The target is the host attachment protein from an unclassified Marinobacter, and the sequence may cover one domain of it.

Target sequence: MNKWVLVADSSRARVFQMPQPRGDLEELTTMVNPAARLKEHDLVSDSPGAHGDGAMAGRHRMPQKNTARSIANREFAREIAQWLRQAHNENRFDALVIVAAPHFLGELRPELDEQVRQMVTEEMSLDITRASPSEIAATLARHQ

Starting binder, a 63-residue minibinder: EEISYEELLEDEDFYESFFRFLAAYAAASGGGSYMVFTHEEYLRFLDEFAELYEEAKAEKQAQ

Backbone model:
């Protein structure tokens, strides 16, 4: 049995293999969504959306910034789901634990296709994407 | 290797700088919306960036 653990937030997704029954995690893959951070920074300074003609600072920036971030986060969730679908089609895992920051879990769950959802054994709403593999393993052990 | 790069990423300035570096790299490489790394590739990028980051800090010390 190949049990995988996905640990994610809106900026990064980390994929680990967890050997049964022990929880020594082996980190396999990292997916990064740099656009979520770059778009926030760009919208505060000389963002691409603002350097058109003369119509200037403040036009549409604040609403578009919030909408663009929400769109980028959902796109990242969709890409994660697609990547998991492809990995499942390649028989790379047959059980999946999902650990995601609360808001991002809500974005991710609807994007998972049925084949991947059938492999999910546990979902945890935890913001631990920046934790070490040892800390993640300890957290999983507490949830059993 | 045994390196936990999560210790490098505990520094918030390092973390933000690394993500800005990746965003610029993705834009130059054709504008993908996200990047996927094997763990070995990720460690290699982190290590290369860490050297650049430390060089930048050293130049800031020089007057």
């Amino acid at each position: 049995m190949n049990k995988w653990v996905l640990v994610a937030d809106s900026s990064r997704a980390r994929v680990f293999q967890m050997p049964q029954p022990r929880g020594d995690l082996e980190e396999l893959t990292t997916m990064v969504n740099p656009a979520a951070r770059l778009k926030e920074h760009d919208l505060v300074s000389d963002s691409p959306g603002a350097h058109g003609d003369g119509a200037m600072a403040g036009r549409h920036r604040m609403p578009q910034k919030n909408t663009a971030r929400s769109i980028a986060n959902r796109e990242f969730a969709r890409e994660i789901a697609q990547w998991l679908r492809q990995a499942h089609n390649e028989n790379r895992f047959d059980a999946l634990v999902i650990v995601a920051a609360p808001h991002f879990l809500g974005e991710l769950r609807p994007e998972l296709d049925e084949q991947v959802r059938q492999m999910v054994t546990e979902e945890m709403s935890l913001d631990i994407t920046r934790a070490s593999p040892s800390e993640i393993a300890a957290t999983l052990a507490r949830h059993q | 290797e045994e390196i936990s790069y999560e210790e490098l990423l505990e520094d918030e300035d390092f973390y933000e700088s690394f993500f800005r570096f990746l965003a610029a790299y993705a834009a130059a490489s054709g504008g993908g919306s996200y990047m996927v790394f094997t763990h070995e590739e990720y460690l290699r990028f982190l290590d290369e960036f860490a050297e650049l980051y430390e060089e930048a800090k050293a130049e800031k010390q020089a007057q």

No laboratory affinity data support what follows: the structures and the binding outcomes are all computed predictions.

Step 1 takes the starting design as the parent, meaning the best design so far, and makes three edits: E10K in helix 1, E12D in helix 2 and S33K in the loop before the strand. The result ranks higher and becomes the new parent. Binder Glu10 had only slight contact with target Arg130. Lys10 makes a backbone hydrogen bond to Arg130 and a salt bridge with target Glu135. Asp12 keeps the salt bridge that Glu12 had with Arg130. Ser33 only grazed target Pro34, whereas Lys33 forms a salt bridge with target Glu75. The new pairings of opposite charge probably help, though the three edits are not separated.

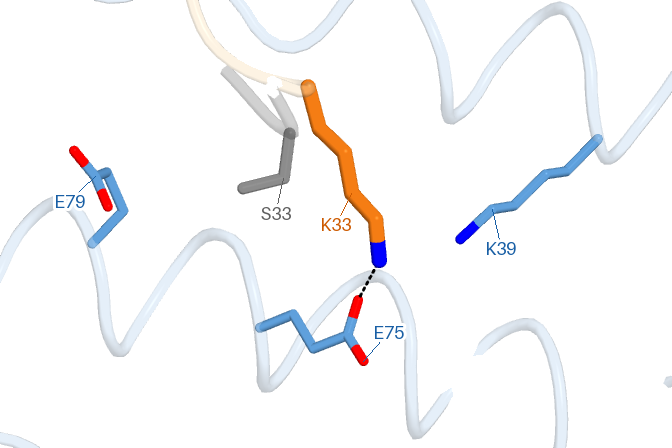
Close-up of S33K with target residues Lys39, Glu75 and Glu79; the old side chain is gray, the new one orange and the target's residues blue. Throughout, dashed lines are the polar contacts of just the one model drawn; the text counts only contacts that most of the models share.

Step 2 combines K10D in helix 1 with F19L in helix 2. Predicted binding is weaker, and the parent stays. Asp10 loses both the backbone hydrogen bond to target Arg130 and the salt bridge with Glu135. Phe19 packed on target Ser11, Arg12, Val32, Pro34 and Arg37, and Leu19 keeps only Arg37. Binder Glu6 also loses its salt bridge with Arg12, and Leu9 its backbone hydrogen bond to Arg130. An acid at position 10 would be expected to repel Glu135, but the smaller Leu19 could contribute as well.

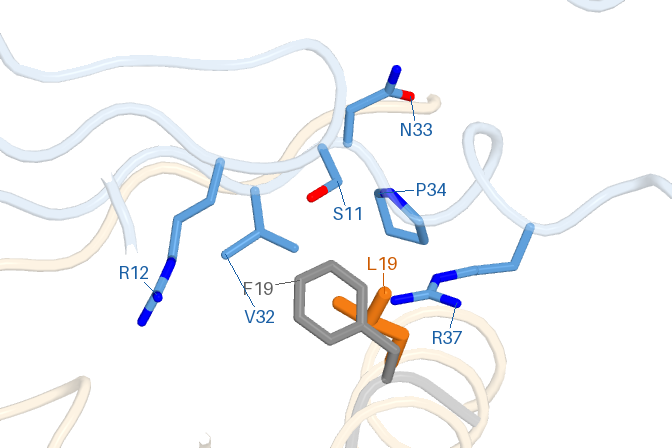
Close-up of F19L with target residues Ser11, Arg12, Val32, Asn33, Pro34 and Arg37.

Step 3 tries Y15N in helix 2 and Y34H in the loop. The pair is predicted to destabilize the complex, so neither edit is kept. Tyr15 packed on target Arg37 and Arg130; Asn15 has a hydrogen bond to Arg12 instead. His34 still packs on target Phe76 and Glu79 but loses Asn33 and Glu75. Elsewhere, binder Glu6 gives up its salt bridge with Arg12, and Phe19 its packing on Pro34. Asn is small and polar, which may make it a poor substitute for Tyr's broad ring, although the step does not isolate it.

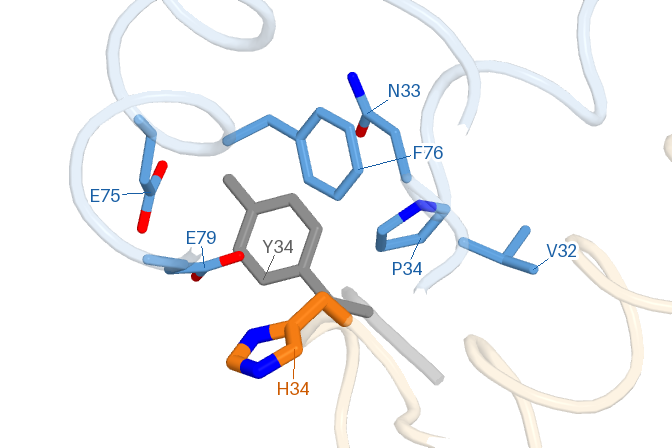
Close-up of Y34H with target residues Val32, Asn33, Pro34, Glu75, Phe76 and Glu79.

Step 4 makes the edits K10N, Y15R and H39M, the last in helix 3. Computed binding goes down sharply, and the parent is unchanged. In the parent, Lys10 pairs with target Glu135, Tyr15 packs on Arg37 and Arg130, and His39 packs on Glu27 and Leu28 while making backbone hydrogen bonds with Leu28. The model gives no trustworthy placement for the edited binder, so its new contacts cannot be read. One plausible problem is Arg15, which would bring positive charge towards two target arginines.

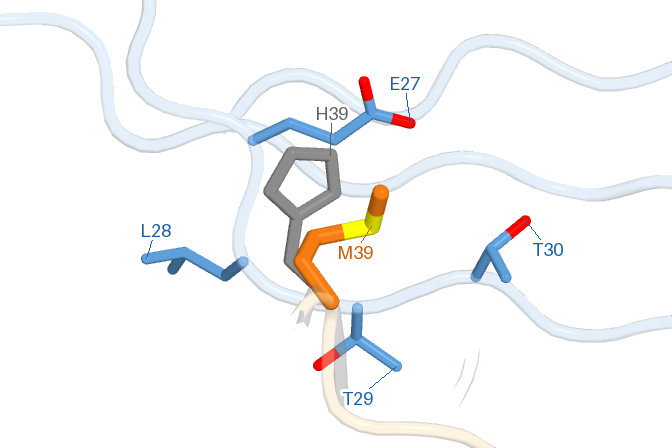
Close-up of H39M with target residues Glu27, Leu28, Thr29 and Thr30.

Step 5 pairs E6K in helix 1 with E16L in helix 2. The variant ranks far lower, and both edits are dropped. Glu6 had salt bridges with target Arg12 and Arg14, despite lying near the like-charged Glu27; Lys6 has no lasting contact with the target. Glu16 packed on and formed a salt bridge with Arg37, while Leu16 only brushes Leu38. Small packing gains by binder Arg20 and Ala23 do not offset this. Lys6 likely meets repulsion from the two arginines, but E16L may share the blame.

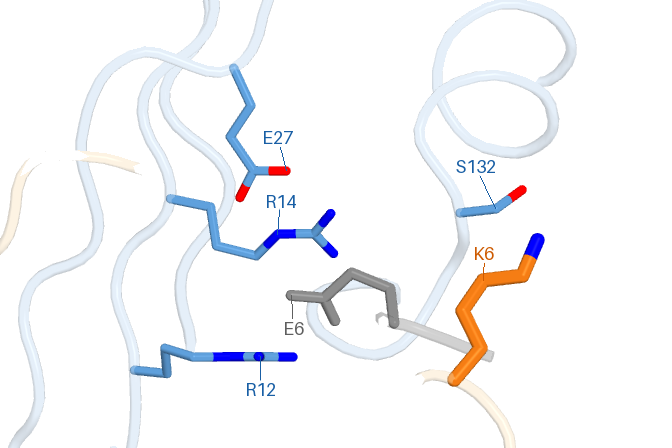
Close-up of E6K with target residues Arg12, Arg14, Glu27 and Ser132.

Step 6 applies K10A in helix 1 with M35F and F37L in the strand. Predicted binding is about level, and the parent stays. Ala10 keeps the backbone hydrogen bond to target Arg130 but cannot form the salt bridge with Glu135. Phe35 retains the backbone hydrogen bonds with Val32 and adds packing on Pro34. Leu37 retains those with Thr30 but no longer packs on Val32. The added packing may balance the losses.

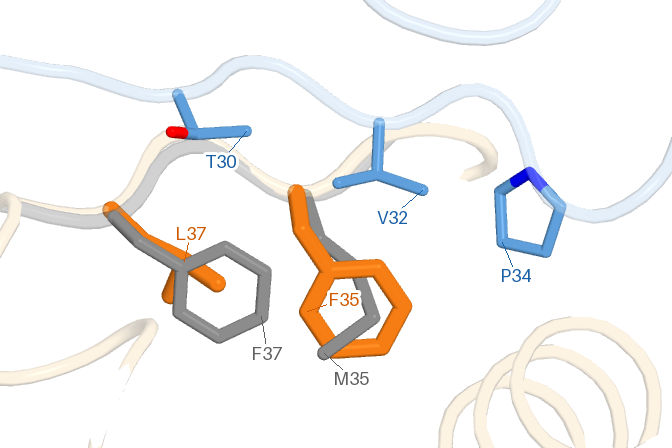
Close-up of M35F and F37L with target residues Thr30, Val32 and Pro34.

Step 7 changes Y34F in the loop and M35I in the strand. The pair is computed to be favorable and is carried forward in a new parent. Phe34 packs on the same target residues as Tyr34 did: Asn33, Glu75, Phe76 and Glu79. Ile35 keeps the backbone hydrogen bonds with Val32. The contacts at these two positions therefore do not explain the gain, and it cannot be assigned to either edit.

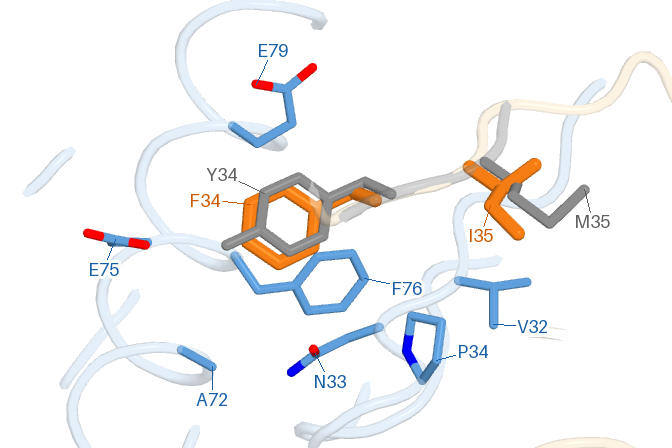
Close-up of Y34F and M35I with target residues Val32, Asn33, Pro34, Ala72, Glu75, Phe76 and Glu79.

Step 8 introduces K33I in the loop and F37V in the strand. This version ranks lower, so the parent is retained. Ile33 loses the salt bridge with target Glu75 and has only marginal contact with Pro34. Val37 keeps the backbone hydrogen bonds with Thr30 but not the packing on Val32. Binder Glu6 also loses its salt bridge with Arg14, and Tyr15 its hydrogen bond to Arg12. Replacing a charged side chain with a nonpolar one beside Glu75 is a likely cost, though F37V may add to it.

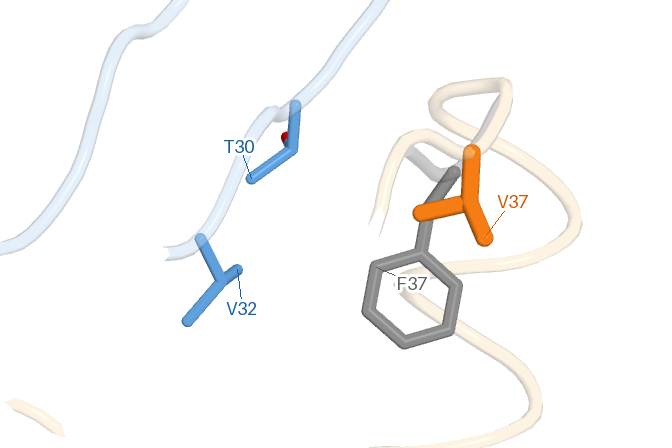
Close-up of F37V with target residues Thr30 and Val32.

Step 9 makes two edits in helix 2, D12M and F19L. Computed binding is essentially unchanged, and the parent remains. Met12 trades the salt bridge with target Arg130 for packing on Arg37. Leu19 packs on Pro34 and Arg37 but gives up Ser11, Arg12, Val32 and Asn33. Tyr15 gains a hydrogen bond to Ser11 yet loses its packing on Arg130, and Leu9 loses its backbone hydrogen bond there. The contact losses look larger than the gains, so they do not account for the even result.

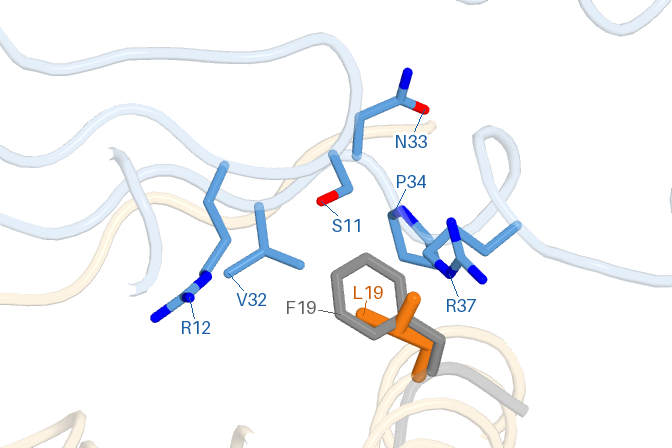
Close-up of F19L with target residues Ser11, Arg12, Val32, Asn33, Pro34 and Arg37.

Step 10 brings together D11W, in the loop between helices 1 and 2, D12E in helix 2 and F37Q in the strand. The combination is computed to be unfavorable and is not kept. Trp11 touches target Arg130 as lightly as Asp11 did. Glu12 has salt bridges with both Arg37 and Arg130, one more partner than Asp12. Gln37 keeps the backbone hydrogen bonds with Thr30 but loses the packing on Val32. A polar side chain facing nonpolar Val32 is a reasonable suspect, though not an isolated one.

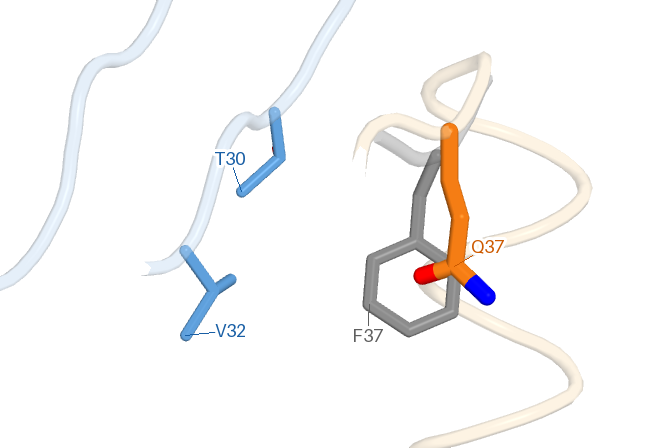
Close-up of F37Q with target residues Thr30 and Val32.

Step 11 tests I3P near the start of the chain, E6D in helix 1 and Y15V in helix 2. Predicted binding barely moves, and the parent stays. Position 3 has no lasting target contact before or after. Asp6 loses the salt bridge with target Arg14 and packs on Ser132. Val15 keeps packing on Arg37 but loses Arg12 and Arg130, along with the hydrogen bond to Arg12. With so many contacts gone, the interface does not explain why the ranking holds.

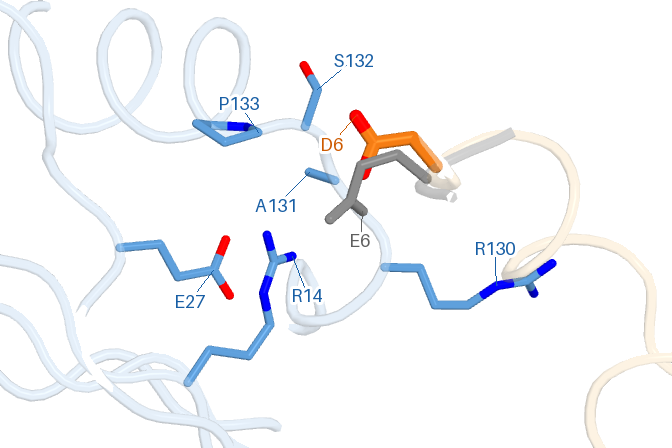
Close-up of E6D with target residues Arg14, Glu27, Arg130, Ala131, Ser132 and Pro133.

Step 12 joins F19I in helix 2 to I35V in the strand. Predicted binding is weaker, and neither edit is carried forward. Ile19 packs on target Pro34, Arg37 and Leu38, but loses Ser11, Arg12, Val32 and Asn33. Val35 keeps its backbone hydrogen bonds with Val32. Binder Lys10 loses its salt bridge with Glu135, and Tyr15 its hydrogen bond to Arg12. The reduced packing fits the lower rank, but Leu19 lost similar contacts in step 9 without a clear penalty, so the cause remains open.

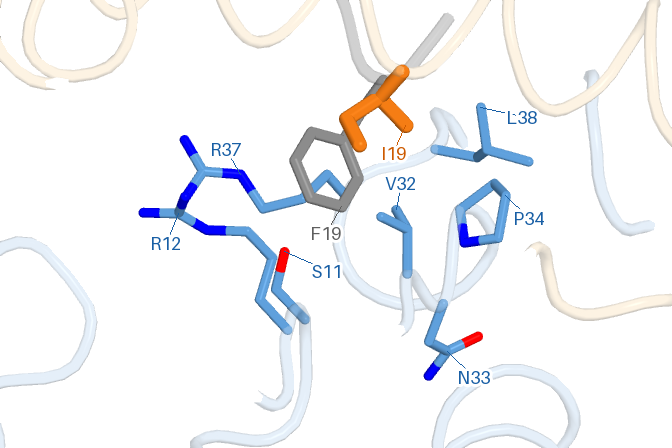
Close-up of F19I with target residues Ser11, Arg12, Val32, Asn33, Pro34, Arg37 and Leu38.

Step 13 combines R20M in helix 2, F34I in the loop and I35K in the strand. The outcome is a near tie, and the parent is unchanged. The binder's pose shifts. Met20 packs on target Arg37, Ile34 packs on Met31, Phe76 and Glu79, and Lys35 keeps the backbone hydrogen bonds with Val32. Binder Val36 gains packing on Trp83, while the salt bridges from Glu6 to Arg14 and from Lys10 to Glu135 disappear. New nonpolar contacts may compensate for the lost charge pairs.

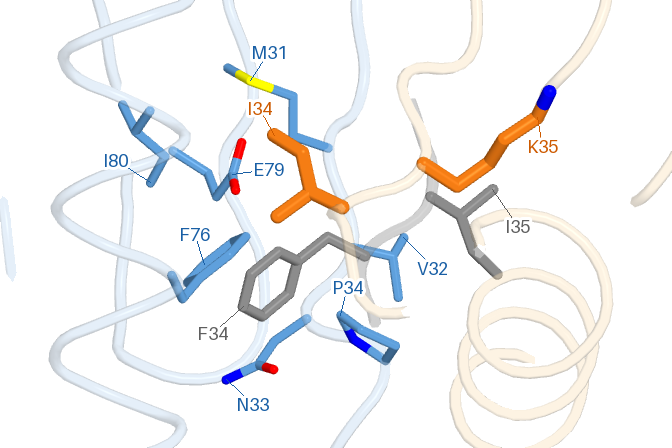
Close-up of F34I and I35K with target residues Met31, Val32, Asn33, Pro34, Phe76, Glu79 and Ile80.

Step 14 edits E16D in helix 2 and F34H in the loop. Ranking stays about the same, and the parent holds. Asp16 has salt bridges with target Arg37 and Lys39, where Glu16 paired with Arg37 alone. His34 preserves all of Phe34's packing and adds hydrogen bonds to Asn33, Glu79 and the backbone of Ala72. These extra polar contacts bring no predicted gain, and the contacts do not show why.

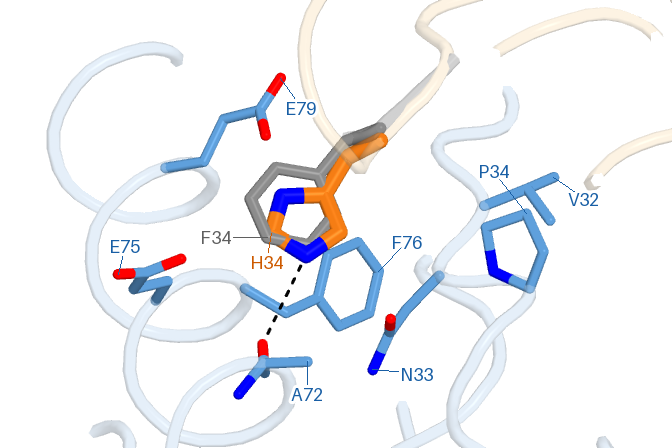
Close-up of F34H with target residues Val32, Asn33, Pro34, Ala72, Glu75, Phe76 and Glu79.

Step 15 places E16R and R20H in helix 2. Computed binding neither rises nor falls appreciably, leaving the parent in place. Arg16 gives up the salt bridge with target Arg37 and packs on His41. His20 packs on Leu38, which Arg20 only grazed. The new packing may make up for the missing charge pair.

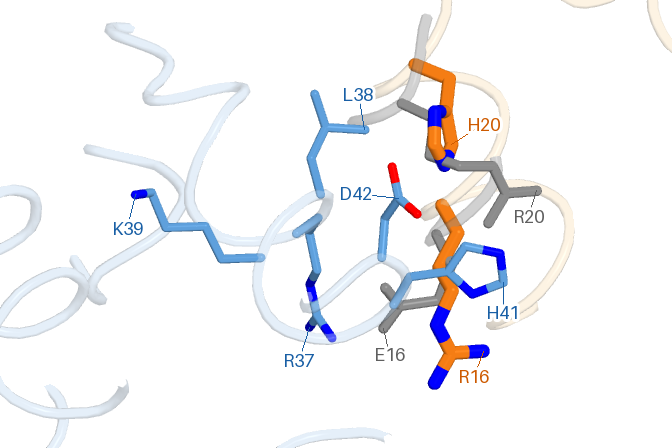
Close-up of R20H and E16R with target residues Arg37, Leu38, Lys39, His41 and Asp42.

Step 16 applies E16D and F19M, both in helix 2. The pair is predicted to stabilize the complex and becomes the new parent. Asp16 keeps the salt bridge with target Arg37. Met19 packs on Arg12, Val32, Pro34 and Arg37, giving up Ser11 and Asn33. Nearby, binder Asp12 adds a salt bridge with Arg37, Tyr15 a hydrogen bond to Ser11, and Ala23 packing on Pro34. Met's flexible, nonpolar chain may suit this mixed surface, but the two edits are not separated.

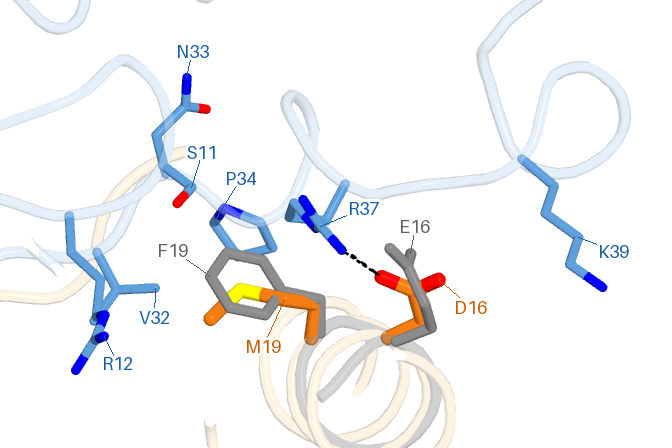
Close-up of F19M and E16D with target residues Ser11, Arg12, Val32, Asn33, Pro34, Arg37 and Lys39.

The best design overall is the one from step 16. It carries E10K, E12D, E16D, F19M, S33K, Y34F and M35I, and is predicted to bind far more strongly than the starting design.

Best binder: EEISYEELLKDDDFYDSFMRFLAAYAAASGGGKFIVFTHEEYLRFLDEFAELYEEAKAEKQAQ

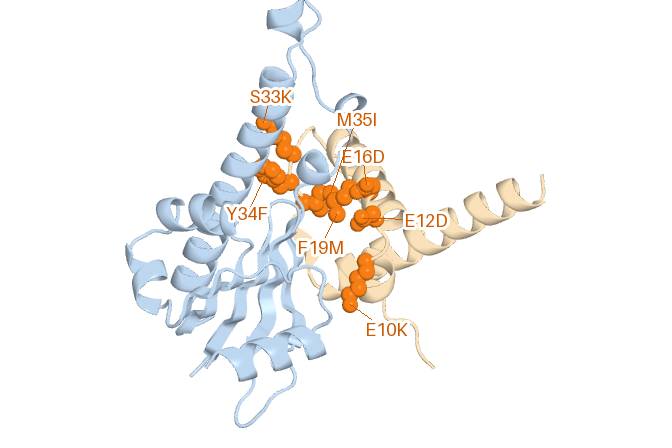
The whole final complex, with the target pale blue, the binder pale orange and the side chains that differ from the start shown as orange spheres.

The predictions favor a binder that matches charge at the edges of this site and packs nonpolar side chains between them. Position 6 favors an acid facing target Arg12 and Arg14; Lys there appears in a sharply worse step. Position 10 suits Lys, near Glu135, though Ala is tolerated and Asp is best avoided. An acid at 12 can pair with Arg130 and Arg37, but Met also holds level. Position 16 is permissive: Asp, Glu and Arg all appear in designs that hold up.

Tyr15 is a sound choice beside Arg12, Arg37 and Arg130. Val holds level there, while Asn and Arg occur only in losing steps. Position 19 wants a nonpolar side chain against Val32 and Pro34: Met is in the best design, Leu gives mixed results and Ile falls in a weaker one. Lys33 suits Glu75, and Ile there is a risk. Phe34 suits the surface around Phe76, although Ile and His can hold level.

In the strand, backbone hydrogen bonds from positions 35 and 37 to Val32 and Thr30 survive every edit whose contacts can be read. Side chains at 35 are therefore fairly free, while 37 favors Phe or Leu over Val or Gln. His39 is best left alone, since its only replacement belongs to a step that fails badly. Most edits were tried together, so these preferences are leads for single-edit tests.